User: The target is a helix-turn-helix domain-containing protein from Morganellaceae, possibly just one domain of it. How does the starting nanobody sit on it?

Target: MRSENEINCTQDLNKKLGLFLRENRLKVNLTGKELGRLMHVSQQQVSRYEAGVTNLTISQLNQYLMVLGISWQDLVRNVIEEDNWEFIFNRHLP

Starting nanobody: QVQLVESGGGLVQAEGSLRLSCLVSGDIPLLPNVGWYRQAPGKQREFVARITVVGNTEYADSVRGRFTISKDNSKKTLYLQMGSLQPEDTAVYYCRLIAGNDYWGQGTQVTVSS

Advisor: The structures here are models, so every effect on binding is computed rather than measured. Numbering is sequential along each chain, not by an antibody scheme.

In the binder's CDR1, Pro29, Leu30 and Pro32 lie against the target's helical Met66, Val67 and Leu68, while Asn33 hydrogen-bonds to the target's Val28 backbone. CDR2 covers the target's Asn29, Leu30, Glu34 and Leu38. CDR3 reaches the target's Lys27, Gly69 and Asp74. The best design at each step is the parent, and mutations are always in the binder.

User: The first step is Gly100Val, in CDR3. What happens?

Advisor: Gly100's backbone hydrogen-bonds to the target's Lys27 and Gly69. The mutation ranks far worse and is dropped. The variant has no reliable placement, perhaps because this pose leaves little room for a branched side chain.

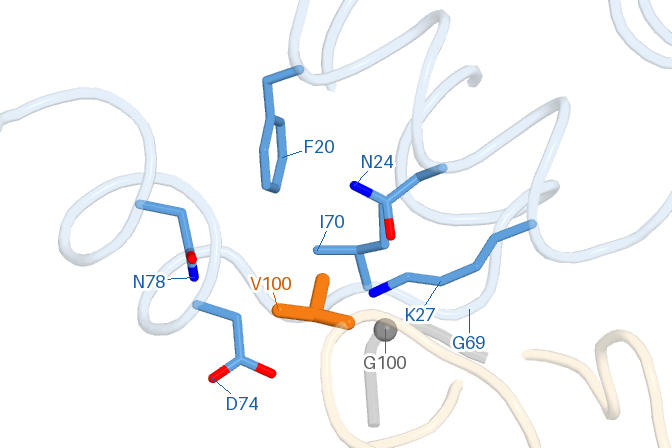
Gly100Val near the target's Lys27, Gly69 and Asp74, with the old side chain gray, the new one orange and target residues blue. Throughout, dashed lines are the polar contacts of just the one model drawn; the discussion ignores those that don't recur across predictions.

User: What about Asn56Tyr, in CDR2?

Advisor: Asn56 hydrogen-bonds to the target's Glu34. Tyrosine is expected to hurt, so asparagine stays. The binding mode becomes uncertain; a bulky ring may be unable to reproduce the short amide's bond.

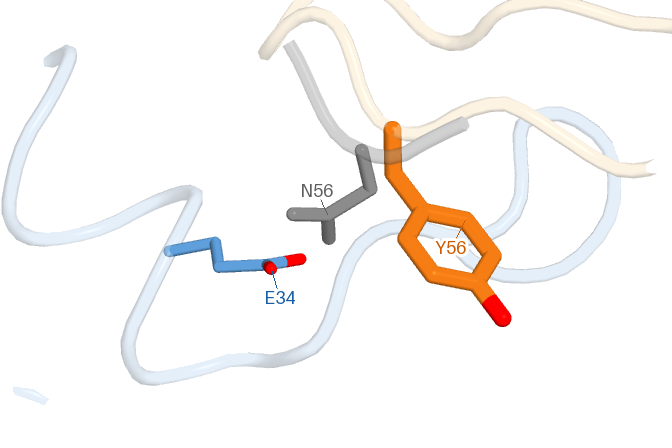
Asn56Tyr beside the target's Glu34.

User: And Pro29Asn/Ala99Asp together?

Advisor: Pro29 rests against the target's Met66, and Ala99 against its Gly69. The pair comes out far behind in the prediction, without a trustworthy pose, and is discarded. Both put polar groups at nonpolar contacts, but their effects cannot be separated.

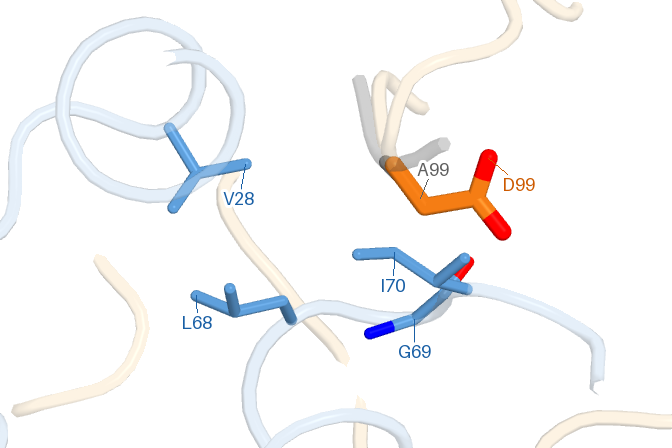
Ala99Asp laid onto the parent's pose, near the target's Val28, Leu68 and Gly69.

User: How does Ile28Arg fare?

Advisor: Ile28, in CDR1, only grazes the target's Gly69. Arginine ranks worse and is not kept. No dependable pose emerges, and so faint a contact hardly explains the loss.

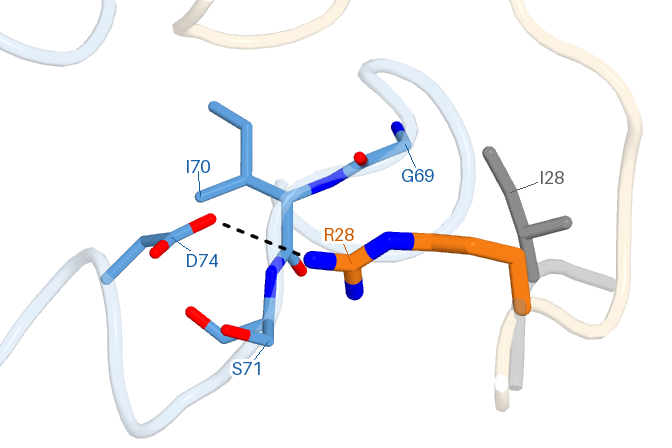
Ile28Arg near the target's Gly69, Ser71 and Asp74.

User: What does Ile98Val do?

Advisor: Ile98, in CDR3, leans on the target's Lys27. Valine ranks about the same, so the parent stands. It still touches Lys27, suggesting that isoleucine's extra carbon adds little here.

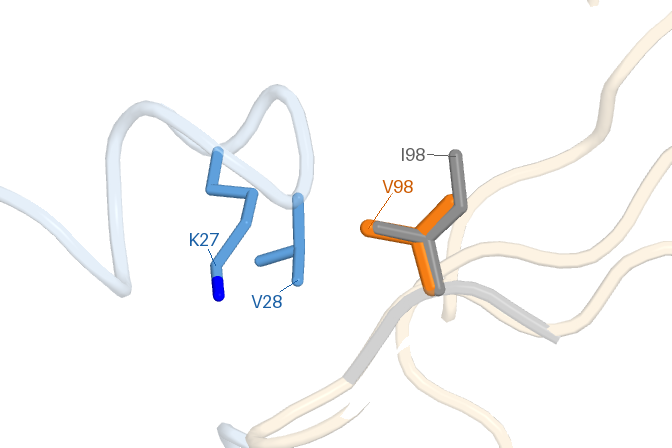
Ile98Val beside the target's Lys27 and Val28.

User: Next is Leu30Thr.

Advisor: The binder's Leu30 contacts the target's Val67. Threonine is predicted to boost binding, and this becomes the parent. Thr30 sits against the target's Met66 and hydrogen-bonds to its backbone, which plausibly anchors CDR1. The pose shifts, bringing Pro29 onto the target's Gly69, Ile70 and Ser71. Pro32's contact and Asn33's hydrogen bond with the target's Val28 are lost, as is Val54's contact with the target's Leu30.

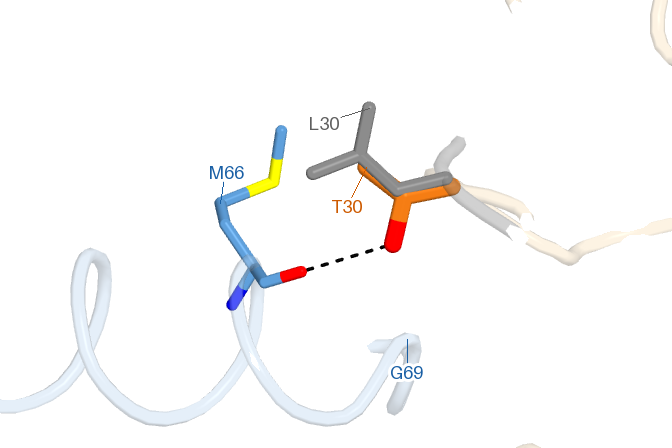
Leu30Thr near the target's Met66 and Gly69, with the old binder laid onto the new pose.

User: What about Gly100Val on this parent?

Advisor: Gly100 now only brushes the target's Asn24, Leu68 and Ile70. The prediction comes out about even, and glycine stays. Val100 meets the target's Ile70 and Asp74 and makes a backbone hydrogen bond to its Lys27, but Ala99 leaves the target's Gly69. The shifted pose seems to accommodate valine, with gains and losses cancelling.

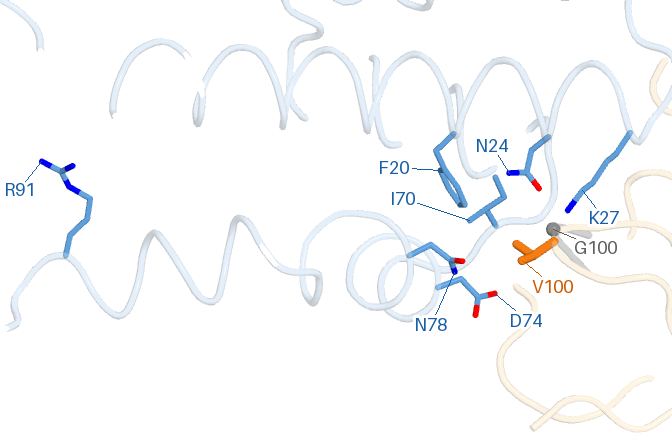
Gly100Val among the target's Lys27, Ile70 and Asp74.

User: And Ala99Thr?

Advisor: Ala99 lies against the target's Gly69. Threonine is expected to hurt badly and is dropped. The model cannot settle on a pose. Since glycine has no side chain, alanine probably sits close to the target's backbone, with little space for a branch.

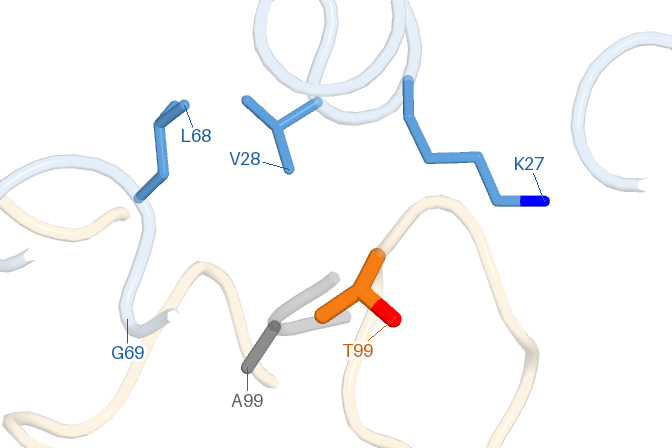
Ala99Thr laid onto the parent's pose, near the target's Lys27, Val28, Leu68 and Gly69.

User: How about Ala99Leu?

Advisor: This replaces the same methyl against the target's Gly69. It ranks far worse, so alanine remains. Placement is again unreliable. With polar and nonpolar replacements both losing, size is the likelier problem.

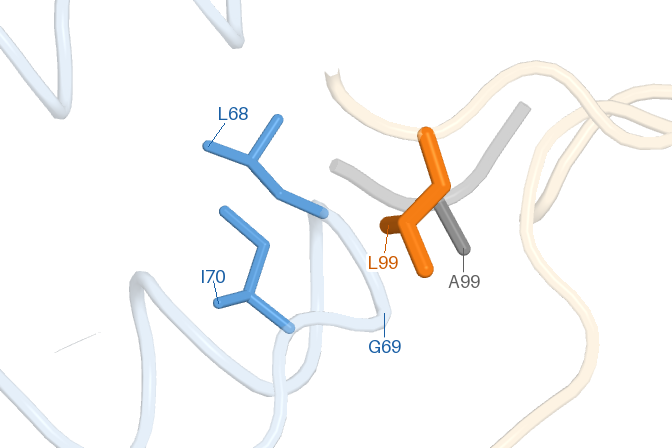
Ala99Leu laid onto the parent's pose, near the target's Leu68, Gly69 and Ile70.

User: What happens with Thr30Ala?

Advisor: Thr30 touches the target's Met66 and hydrogen-bonds to its backbone. Alanine is predicted to diminish binding sharply and is rejected. No convincing pose remains, which suggests that threonine contributes through its hydroxyl and shape, beyond being smaller than leucine.

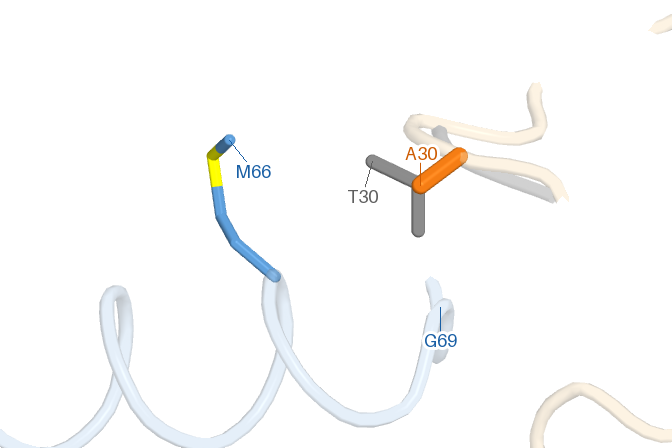
Thr30Ala beside the target's Met66 and Gly69.

User: And Pro29Ala?

Advisor: Pro29 nestles against the target's Met66, Gly69, Ile70 and Ser71. Alanine falls far behind in the prediction, leaving the pose uncertain, so proline stays. Its ring probably supplies both contact surface and loop rigidity.

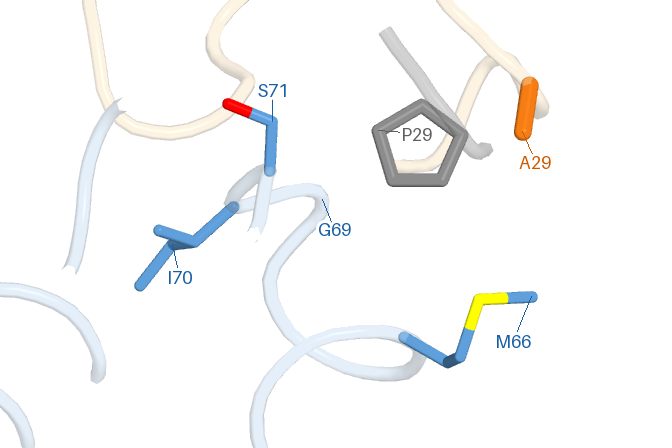
Pro29Ala among the target's Met66, Gly69, Ile70 and Ser71.

User: What about Asp102Asn, in CDR3?

Advisor: Asp102 has no consistent contact with the target. The mutation ranks far worse, has no reliable pose and is discarded. The contacts do not explain this; the charge might support CDR3's shape or attract the target's Lys27 from a distance.

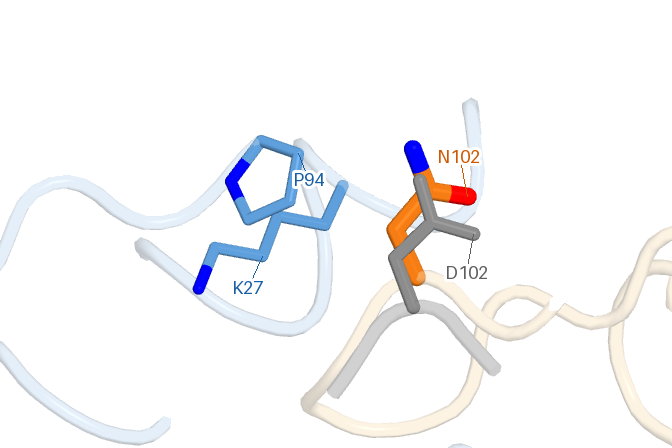
Asp102Asn with the target's Lys27 and Pro94.

User: How does Ile98Leu/Gly100Val do?

Advisor: Ile98 now touches the target's Val28, while Gly100 skims its Asn24, Leu68 and Ile70. The pair ranks level with the parent and is not adopted. Leu98 meets the target's Lys27, and Val100 bonds to that lysine through its backbone while contacting the target's Phe20 and Asp74. Asn33 regains its bond to the target's Val28, but Ala99 loses the target's Gly69, so the changes may offset one another.

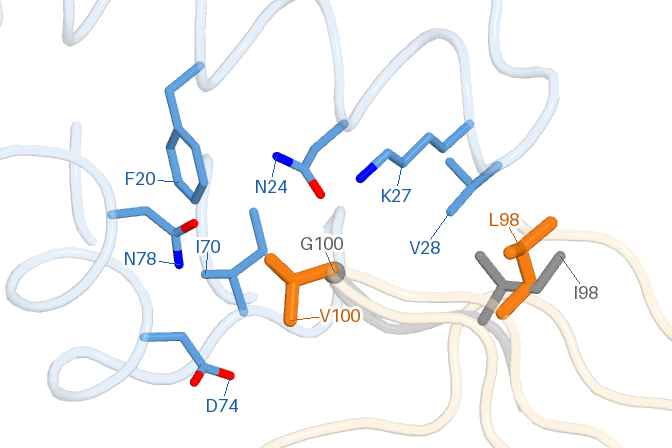
Ile98Leu/Gly100Val near the target's Phe20, Lys27, Val28 and Asp74.

User: What does Ile28Ser do?

Advisor: Ile28 has just a glancing contact with the target's Gly69. Serine comes out behind in the prediction and is dropped, even though Ser28 and Thr30 both gain hydrogen bonds to that glycine's backbone. Since arginine also loses here, isoleucine may be a hydrophobic support for CDR1 itself.

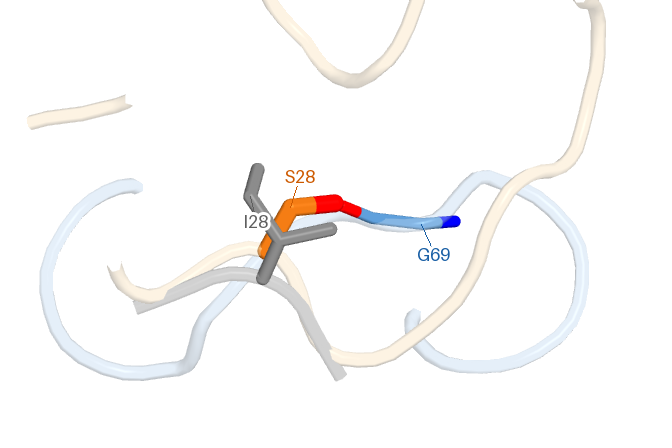
Ile28Ser beside the target's Gly69.

User: Next is Asn33Tyr/Ile98Leu.

Advisor: Both original residues contact the target's Val28. The pair is expected to help and becomes the parent. Tyr33 rests on Val28, Leu98 spans the target's Lys27 and Val28, and Thr30 gains a hydrogen bond to the target's Gly69 backbone. The ring and leucine may cover this nonpolar patch better, though this step cannot divide the credit.

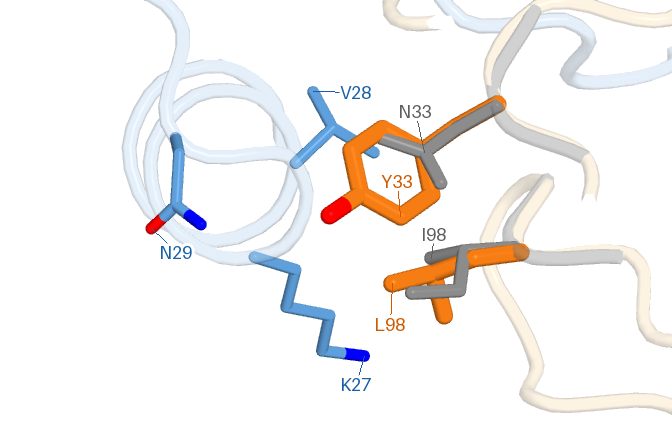
Asn33Tyr/Ile98Leu near the target's Lys27, Val28 and Asn29.

User: And Gly100Val in this setting?

Advisor: Here Gly100 makes a backbone hydrogen bond to the target's Lys27. Valine ranks better and is carried forward. It keeps that bond and adds contacts with the target's Ile70 and Asp74. Ala99 trades the target's Gly69 for a backbone bond to Lys27, while the binder's Asp27 loses a contact with the target's Ser71. This variant differs from the neutral Ile98Leu/Gly100Val one only by Tyr33, so the tyrosine may seat the binder in a way that lets valine contribute.

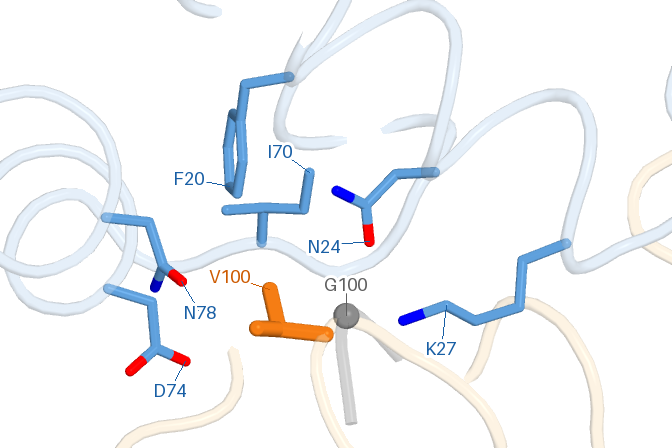
Gly100Val among the target's Phe20, Lys27, Ile70 and Asp74.

User: How does Ala99Val fare?

Advisor: Ala99's backbone now bonds to the target's Lys27. Valine is predicted to diminish binding, so alanine stays. Val99 touches the target's Gly69 and Val100 reaches its Phe20, but position 99 loses the hydrogen bond. Extra bulk probably nudges the loop out of place.

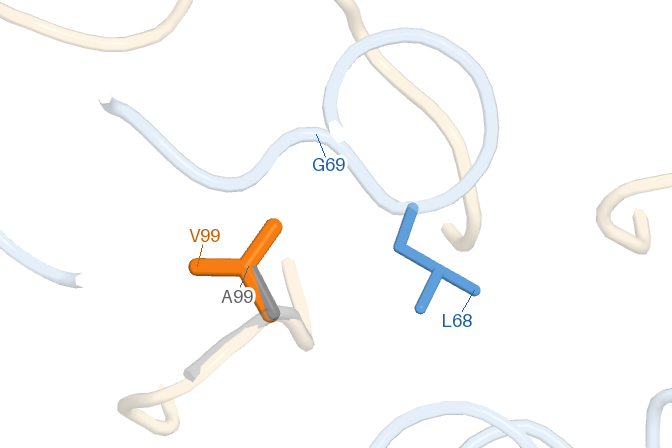
Ala99Val beside the target's Leu68 and Gly69.

User: What about Thr30Arg/Val54Leu?

Advisor: Thr30 touches the target's Met66 and bonds to its backbone, while Val54 contacts the target's Glu34. The pair ranks far worse and is rejected. Arg30 still touches Met66 but lacks the bond, and Leu54 spreads over the target's Leu30, Glu34 and Leu38. Losing threonine's anchor is a plausible cause, though neither mutation is tested alone.

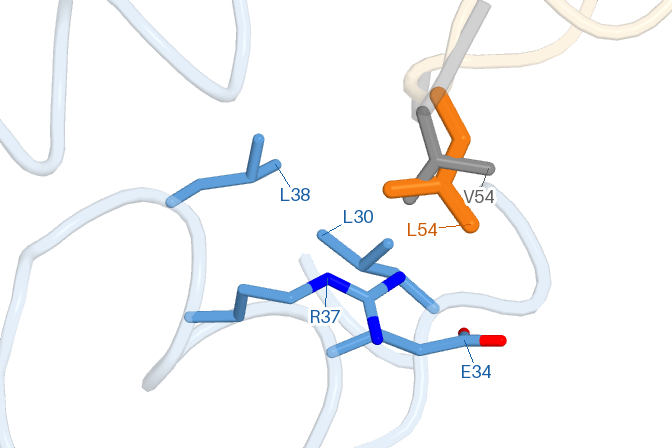
Val54Leu near the target's Leu30, Glu34, Arg37 and Leu38.

User: Which design is best overall, and what does this target want?

Advisor: The best carries Leu30Thr/Asn33Tyr/Ile98Leu/Gly100Val. It ranks far better than the start, with moderate confidence in its predicted interface.

Final nanobody: QVQLVESGGGLVQAEGSLRLSCLVSGDIPTLPYVGWYRQAPGKQREFVARITVVGNTEYADSVRGRFTISKDNSKKTLYLQMGSLQPEDTAVYYCRLLAVNDYWGQGTQVTVSS

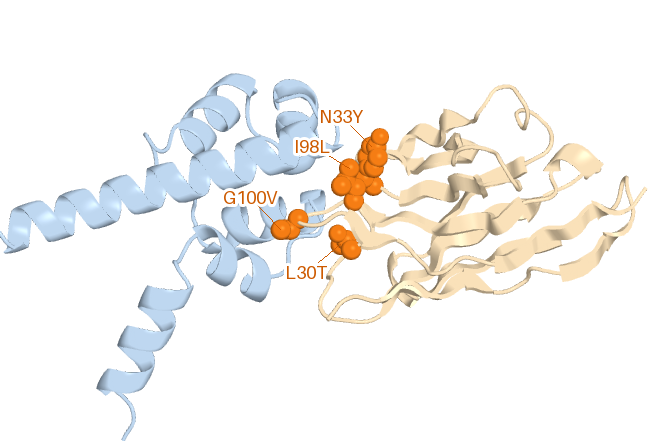
The whole final complex, with the target pale blue, the binder pale orange and side chains that differ from the start as orange spheres.

In CDR1, the predictions favor a rigid Pro29 against the target's Met66 and its Gly69 to Ser71 loop, with Thr30's small polar side chain bonding to the Met66 backbone. They favor nonpolar cover for the target's Lys27 and Val28, supplied jointly by Tyr33 and Leu98. In CDR3, a small Ala99 and a hydrophobic Val100 offer backbone bonds to the target's Lys27, with valine also meeting its Ile70 and Asp74. That valine is favored only once the other mutations are present.

The predictions argue against enlarging Ala99, replacing Pro29 or Thr30, or putting tyrosine at position 56. They also favor keeping the binder's Ile28 and Asp102, although these make little or no contact with the target.